# Nanobody designs against YcgZ

The target was the two-component-system connector protein YcgZ from Duffyella gerundensis.

Target sequence: MLQQRRTPEAEHTVSDYMQSSNDAFPSSQETLGHIVTDIIRAGETVSRKAICAKLLARLSDNQDPELEKQYHELIALLLGRE

Starting nanobody, numbered sequentially along the chain: QVQLVEYGGGSVQAGGYLRLSCVASGSIPGLYYGGWYRQAPGKERELVASIIRSGGTYYADSVKGRFTISRDNAKNTVYLQMNSLKPEDTAVYYCAALILLGGLNDYWGQGTQVTVSS

Here is the predicted structure of the unmutated complex.
């Protein structure tokens, strides 16, 4: 009983991904969290400039245009508010 | 050591155009990011357009199709071509850059006033 409708809902969920706005890619907060985690795991100091360096590296890998927009906006956040 | 200087600001009527230049002084080995920001009275500074070393660009929605960012590596200059100007574009425009010089550092210009009269 519990699982009977989940398969059709999984198909509707895939449909919803195609219809929803931006649920399919990470939020700005998720991106920052991944970057900070990477810096910490590398044994490096977390700083605005270290995060900017990681964002620039991601931009160089030539990603999805929506991710590129997010990365530029994150750099702006880190530089614009000293 | 490194200084950014903005040129090209001024007053123009709505529908007009201006071209801003941001010139980096000194010998710089790598400009990784150049950006134009603007701040209107009583508002937060906002990103207008930016360009990375590989040539990728970004534009705020409010300026897409009207503004174009570009760079000239030989002159260490970042440009902002502003077409179809509107009164809401009135602001102080600041150039910012991320430059690799002993480490990645940010640099800011002093700003140039752009005034668009209706």
């Amino acid at each position: 009983m519990l699982q009977q409708r989940r398969t059709p809902e999984a198909e509707h969920t895939v449909s919803d991904y195609m219809q929803s706005s931006n649920d399919a890619f990470p939020s700005s907060q998720e991106t920052l969290g991944h970057i900070v985690t990477d810096i910490i795991r590398a044994g490096e100091t977390v700083s605005r400039k270290a995060i900017c360096a990681k964002l620039l590296a991601r931009l160089s890998d030539n990603q999805d245009p929506e991710l590129e927009k997010q990365y530029h906006e994150l750099i702006a956040l880190l530089l614009g508010r000293e | 050591q490194v200084q950014l200087v903005e040129y090209g600001g001024g007053s123009v009527q709505a529908g007009g155009y201006l071209r801003l230049s941001c010139v980096a002084s000194g010998s710089i080995p790598g400009l990784y990011y150049g950006g134009w920001y603007r701040q209107a009275p009583g508002k937060e500074r906002e990103l207008v357009a930016s360009i990375i070393r590989s040539g990728g660009t970004y534009y705020a929605d409010s300026v897409k199709g009207r503004f174009t960012i570009s760079r000239d590596n030989a002159k260490n200059t970042v440009y902002l071509q502003m077409n179809s100007l509107k009164p809401e574009d009135t602001a102080v425009y600041y150039c910012a850059a991320l430059i690799l010089l002993g480490g990645l550092n940010d640099y800011w210009g002093q700003g140039t006033q752009v005034t668009v009269s209706s």

None of these binders was made or tested, and all structures and binding effects are predictions.

## 1. Positions 58 and 98

The edits were Y to S at position 58 in CDR2 and L to M at position 98 in CDR3. Y58 had packed against the target's K69, H72 and E73 and hydrogen-bonded to E73, while L98 lay against target C52 and L79.

The design came out behind the starting baseline in the prediction. M98 kept the leucine's partners, but S58 reached only H72. The binder's Y32 and Y33 added packing, which apparently did not make up for the missing ring.

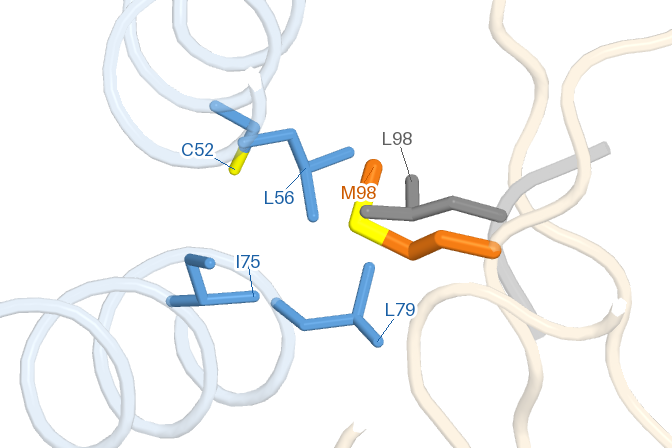
L to M at position 98 near target C52, L56, I75 and L79, with the old side chain gray, the new one orange and target residues blue. These views use one predicted model apiece and draw its polar contacts as dashes; the text goes by what most predictions agree on, which may be fewer bonds.

## 2. Position 50

The edit was S to H at position 50 in CDR2, where serine had hydrogen-bonded to the target's H72.

In the prediction, this came out far behind. H50 kept the bond and packed on target H72 and I75, but the binder's L98 lost target C52 and its D106 lost target L79. The larger side chain may have shifted the nanobody at the expense of CDR3.

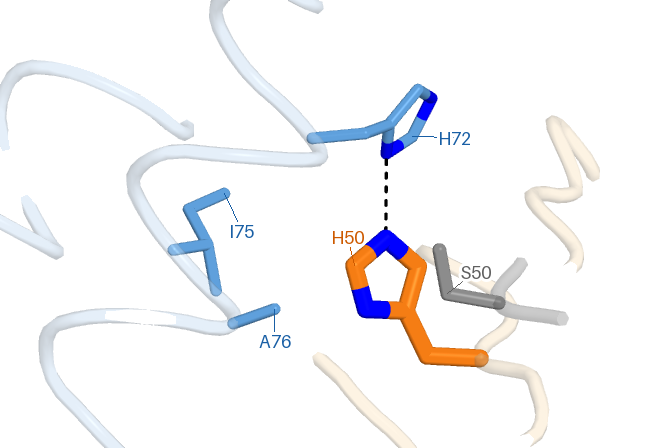
S to H at position 50, with target H72, I75 and A76.

## 3. Positions 50 and 58

This design combined S to D at position 50 with Y to R at position 58. Both original residues had touched the target's H72, and Y58 also met K69 and E73.

It came out far behind in the prediction, with no reliable binding arrangement. Burying an acid or placing arginine beside target K69 could each have been costly.

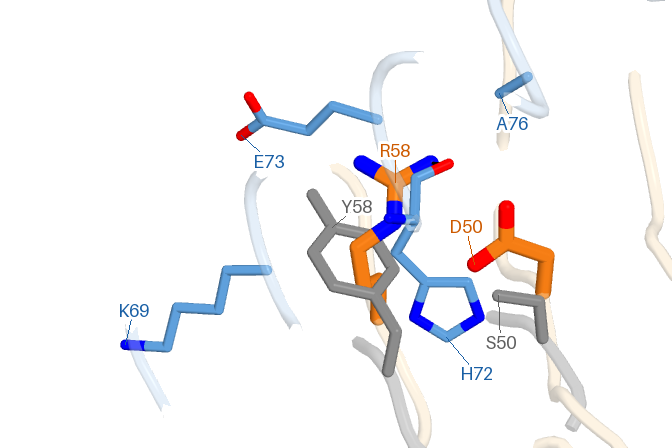
Y to R at position 58 and S to D at position 50, with target K69, H72, E73 and A76.

## 4. Positions 50 and 56

The edits, both in CDR2, were S to W at position 50 and G to E at position 56. S50 had bonded to the target's H72, which G56 only grazed.

The pair came out far behind in the prediction and could not be placed confidently on the target. Tryptophan was plausibly too bulky, though the glutamate may have contributed.

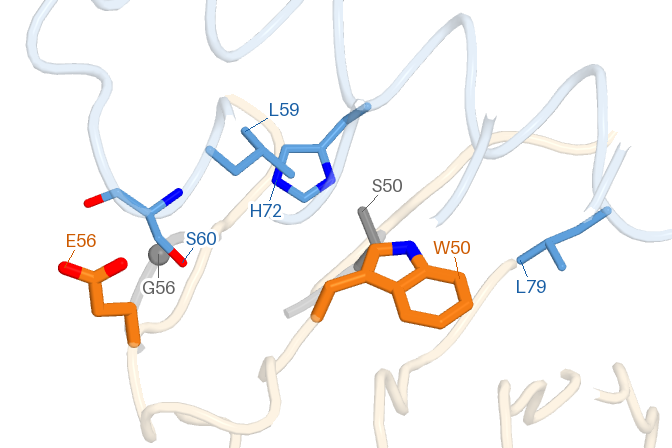
S to W at position 50 and G to E at position 56, with target L59, S60, H72 and L79.

## 5. Positions 105 and 106

CDR3 received N to T at position 105 and D to P at position 106. N105 had brushed the target's K49, and D106 had packed on target L79 close to the like charge of E82.

The prediction had this design come out far behind. Both new residues kept those contacts and the charge clash was gone, so the contacts did not explain the loss. Proline may have distorted the loop.

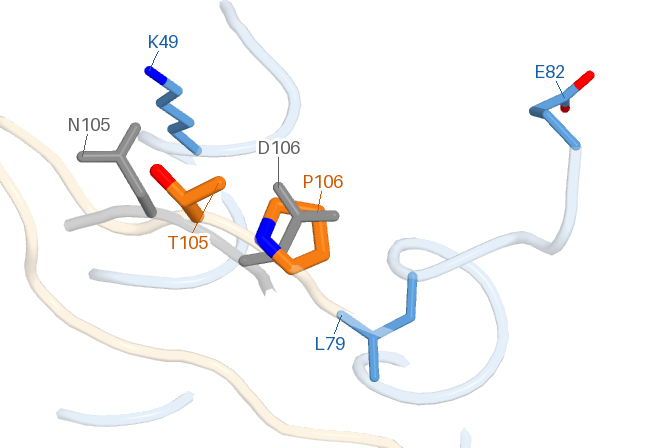
D to P at position 106 and N to T at position 105, with target K49, L79 and E82.

## 6. Position 104

The edit was L to F at position 104, a CDR3 residue resting on the target's A53 and L56.

Phenylalanine came out behind in the prediction. It touched the same residues, and the binder's R45 gained a salt bridge to target E82, but binder Y58 stopped packing on target E73. The larger ring may have tilted the interface.

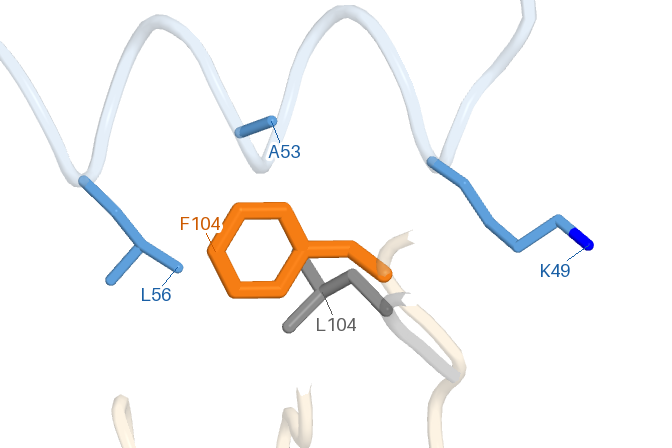
L to F at position 104, with target K49, A53 and L56.

## 7. Positions 56 and 58

Here the edits were G to S at position 56 and Y to N at position 58. The glycine had scarcely met the target's H72, whereas the tyrosine spanned K69, H72 and E73.

Together they came out behind in the prediction. S56 hydrogen-bonded to target E68 and H72, and the backbone of binder Y59 bonded to target K69. N58 still packed on K69 and H72 but lost E73, and the missing tyrosine probably outweighed the new bonds.

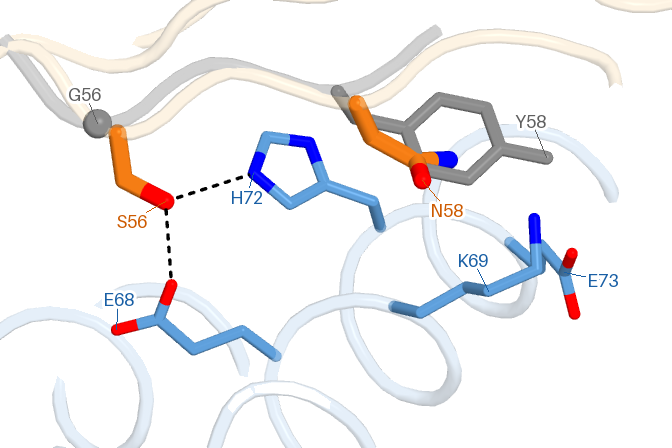
Y to N at position 58 and G to S at position 56, with target E68, K69, H72 and E73.

## 8. Positions 28 and 52

The edits were I to V at position 28 in CDR1 and I to T at position 52 in CDR2. I28 had no lasting target contact, and I52 packed on the target's L59.

This design came out behind in the prediction. V28 stayed off the target, and T52 only skimmed target L59 and H72. Either the thinner packing or an indirect effect of the valine could have been responsible.

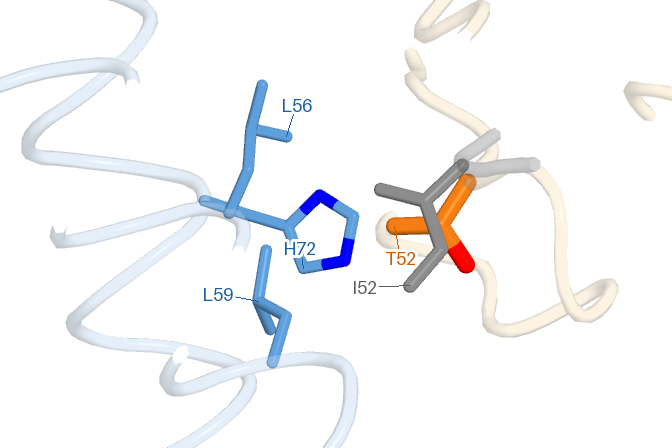
I to T at position 52, with target L56, L59 and H72.

## 9. Positions 31 and 56

This design paired L to I at position 31 in CDR1 with G to S at position 56. L31 had made no steady contact, and G56 sat at the fringe of the target's H72.

It came out ahead in the prediction and became the baseline. I31 stayed clear of the target, while S56 hydrogen-bonded to target E68 and H72 and packed on E68. Binder I52 also reached target L56. With Y58 intact, the serine's hydroxyl was the likelier source of the gain, although neither edit was tested alone.

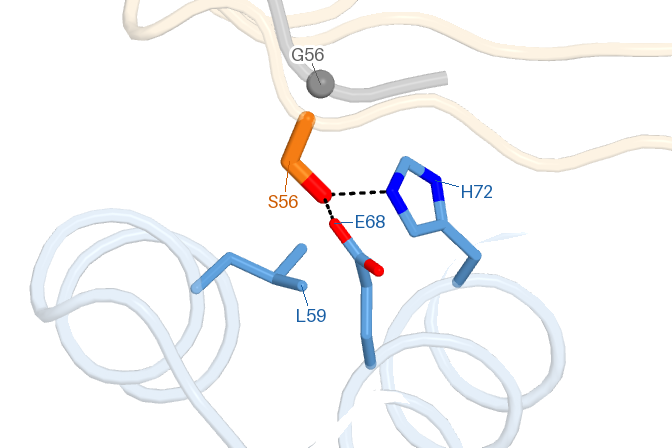
G to S at position 56, with target L59, E68 and H72.

## 10. Positions 52 and 56

The edits were I to Y at position 52 and S to N at position 56. I52 had packed on the target's L56 and L59, and S56 had bonded to target E68 and H72.

In the prediction, the pair came out far behind. Y52 kept both leucines and bonded to the backbone of target L56, but N56 merely brushed E68. Losing the serine's bonds, crowding by the tyrosine, or both could account for the drop.

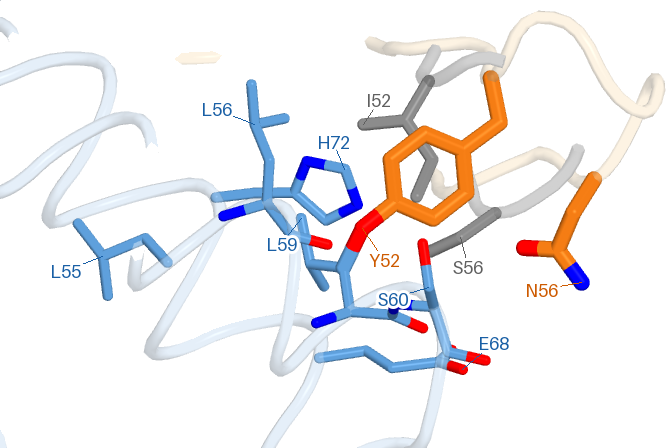
I to Y at position 52 and S to N at position 56, with target L56, L59, E68 and H72.

## 11. Position 52

I to T at position 52 returned, now alone, replacing the isoleucine that lay against the target's L56 and L59.

Threonine came out ahead in the prediction and entered the baseline. It packed only on target L56, so added contact did not explain the gain. The contrast with design 8 suggests that its effect depended on other residues, perhaps the nearby binder S56, or was masked there by V28.

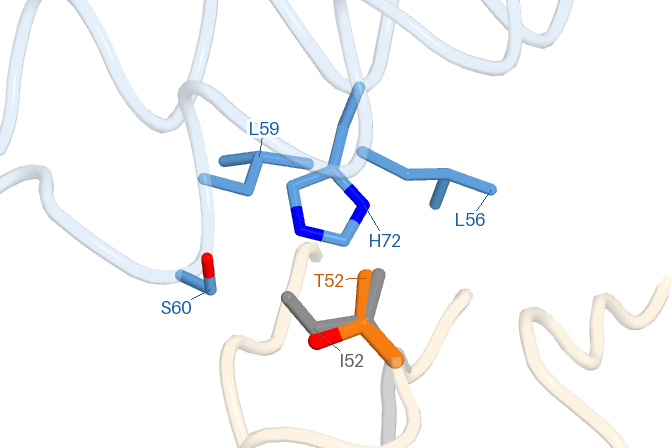
I to T at position 52, with target L56, L59, S60 and H72.

## 12. Position 57

The edit was T to Y at position 57 in CDR2, where threonine had lightly touched the target's E68 and H72.

The design came out about level in the prediction, and the baseline stood. Y57 bonded to target E68 through its own backbone, and binder S56 gained packing on target L59. The ring itself seemed to add little.

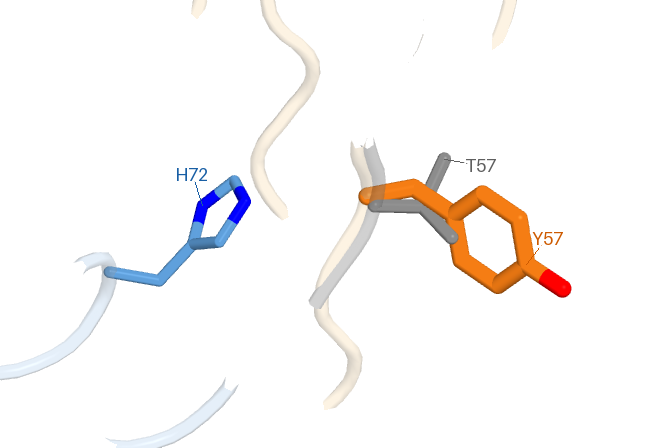
T to Y at position 57, with target H72.

## 13. Position 58

The edit was Y to K at position 58, replacing the ring that covered the target's K69, H72 and E73.

Lysine came out far behind in the prediction, leaving no dependable model of the complex. It might have paired with E73, but it lacked the flat packing surface and would have brought a positive charge near K69.

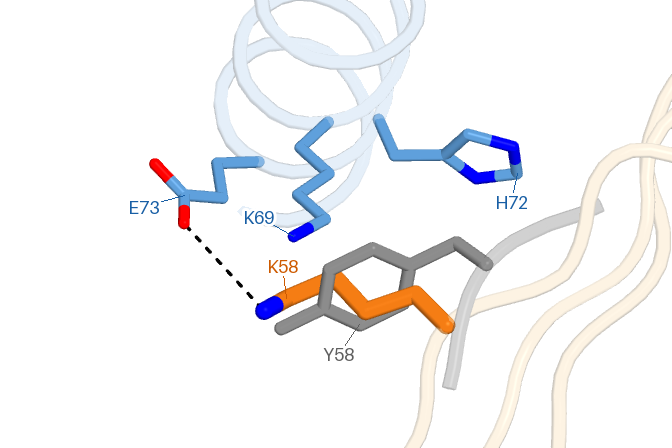
Y to K at position 58, with target K69, H72 and E73.

## 14. Positions 57 and 106

The edits were T to I at position 57 and D to E at position 106. T57 had only grazed the target's E68 and H72, and D106 had packed on target L79.

This combination came out ahead in the prediction and was carried forward as the baseline. I57 made only faint contact with H72. E106 kept L79, formed a salt bridge with target R48 and hydrogen-bonded to the backbone of target G80, while binder L104 gained packing on target L56. Glutamate's longer reach was a plausible cause, but the edits were not separated.

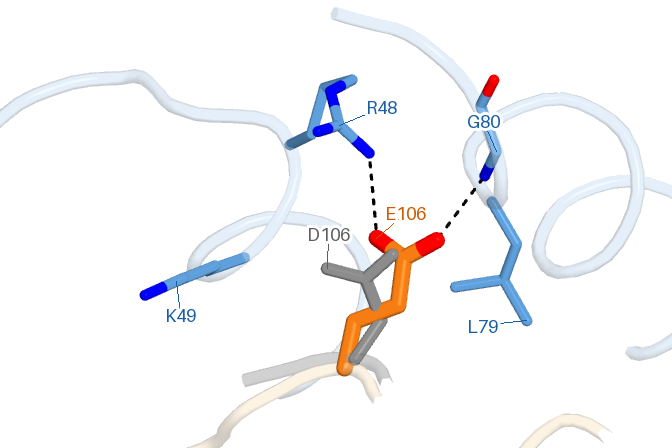
D to E at position 106, with target R48, K49, L79 and G80.

## 15. Position 34

The edit was G to V at position 34, a CDR1 site without steady target contact.

Valine came out roughly even in the prediction and was not kept. It also stayed off the target, which probably explains the small effect, although binder Y37 picked up target L79.

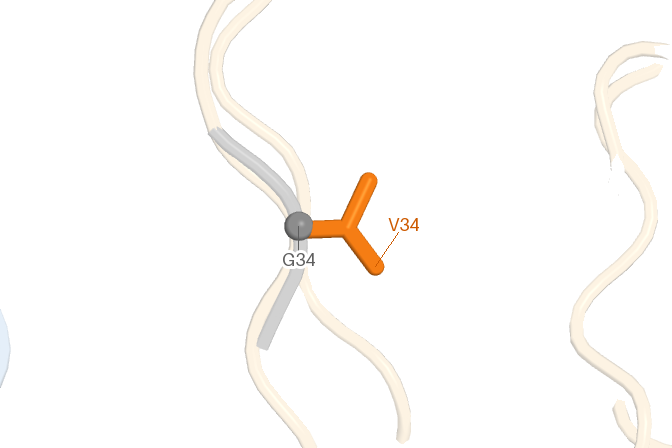
G to V at position 34, with no target residue near enough to draw.

## 16. Position 50

The edit was S to R at position 50, removing the hydroxyl that bonded to the target's H72.

Arginine came out far behind in the prediction, and the binding arrangement became uncertain. Together with the histidine, aspartate and tryptophan designs, this suggested a tight site that tolerated little beyond a small, neutral side chain.

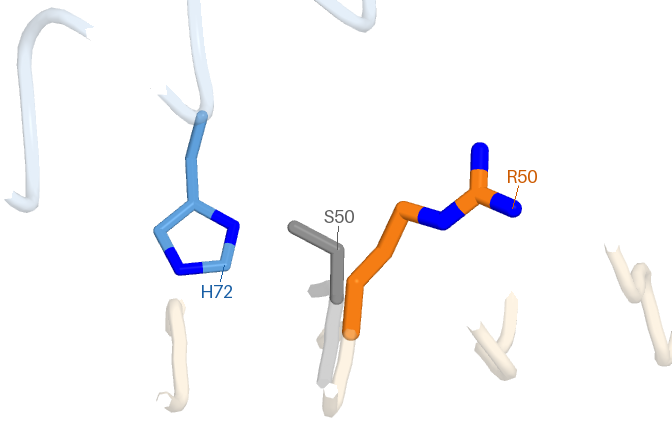
S to R at position 50, with target H72.

## 17. Positions 56 and 58

This design carried S to V at position 56 and Y to S at position 58. S56 had bonded to the target's E68 and H72, and Y58 had lain across K69, H72 and E73.

The prediction had it come out far behind. V56 packed on E68 but had no hydroxyl for bonding, and S58 retained only H72. Binder S54 also lost target S60, though binder T52 gained target L59. Stripping hydrogen bonds from both edited sites probably compounded the loss.

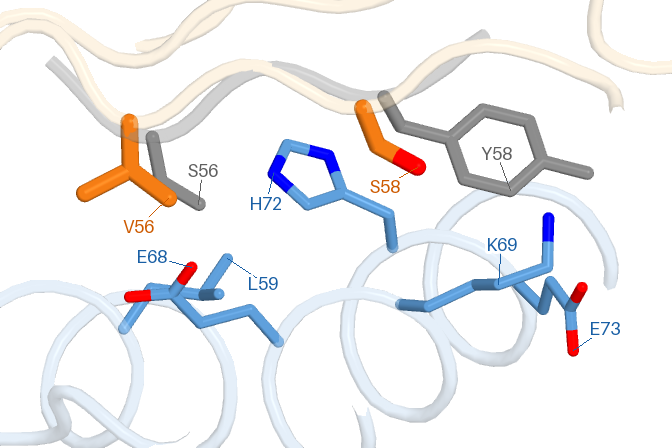
Y to S at position 58 and S to V at position 56, with target L59, E68, K69, H72 and E73.

## 18. Positions 32 and 56

The edits were Y to L at position 32 in CDR1 and S to Y at position 56. Y32 had just reached the target's L56, and S56 had bonded to target E68 and H72.

These came out far behind in the prediction. L32 remained marginal. Y56 packed on target L59 and E68 and bonded to the backbone of target L59 and N62, but the serine's bonds disappeared, as did the contact between binder S54 and target S60. The ring may have displaced CDR2, though L32 could have shared the blame.

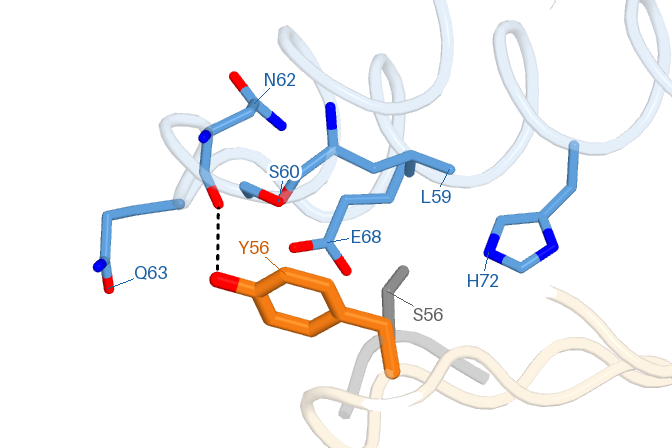
S to Y at position 56, with target L59, S60, N62, E68 and H72.

## 19. Positions 33 and 58

The edits were Y to F at position 33 in CDR1 and Y to S at position 58. Y33 had packed on the target's L56, I75 and L79, and Y58 on K69, H72 and E73.

The design came out behind in the prediction. F33 preserved the hydrophobic contacts, while S58 again touched only H72. New bonds from binder Y37 and I57 to target A76 and E68, respectively, were apparently not enough to replace Y58.

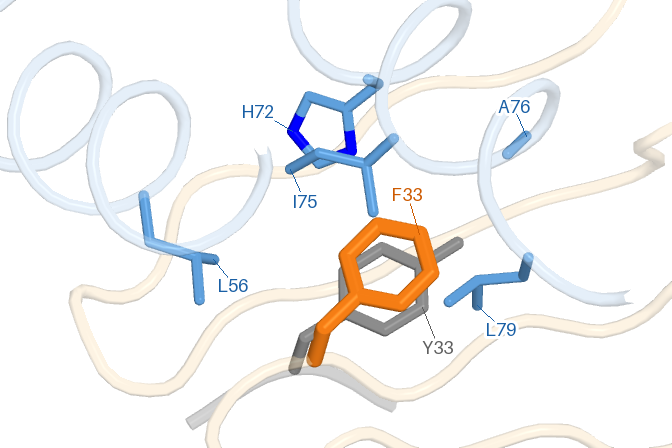
Y to F at position 33, with target L56, H72, I75, A76 and L79.

## The final design

Design 14 was the best overall and came out far ahead of the start in the prediction, with a confidently modelled interface. It carried L to I at position 31, I to T at position 52, G to S at position 56, T to I at position 57 and D to E at position 106.

Final sequence: QVQLVEYGGGSVQAGGYLRLSCVASGSIPGIYYGGWYRQAPGKERELVASITRSGSIYYADSVKGRFTISRDNAKNTVYLQMNSLKPEDTAVYYCAALILLGGLNEYWGQGTQVTVSS

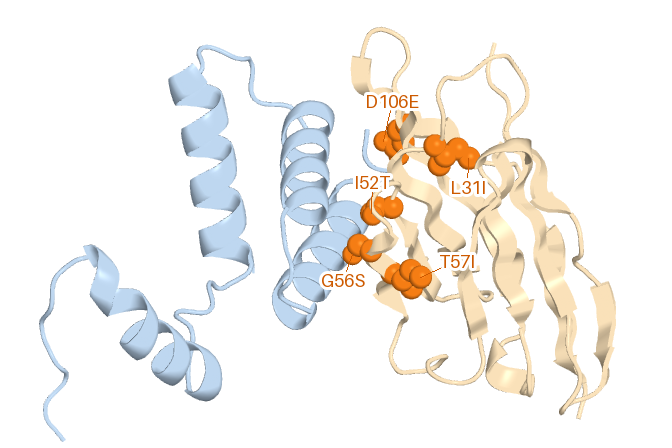
The whole final complex, with the target pale blue, the binder pale orange and side chains that differ from the start as orange spheres.

## What the target wanted from a binder

The predictions favored nonpolar cover for the target's helical face at C52, A53, L56, I75, A76 and L79. The binder supplied this through Y33, L98 and L104 and the framework residues Y37, L47 and W108, although those framework sites were never varied. Leucine was preferred to phenylalanine at 104.

Around target E68, K69, H72 and E73, the predictions favored small hydroxyl side chains at binder positions 50 and 56 and tyrosine at 58. Threonine was preferred at 52 in a design that already had I31 and S56. At the other end of the interface, the best design used glutamate at 106 to reach target R48 and G80, with binder N105 bonding to target K49.

The predictions argued against bulk or charge at 50 and against replacing Y58. Designs that exchanged S56 or put proline at 106 also fell far behind, always alongside another edit. Extra contacts often failed to improve predicted binding when established ones were lost.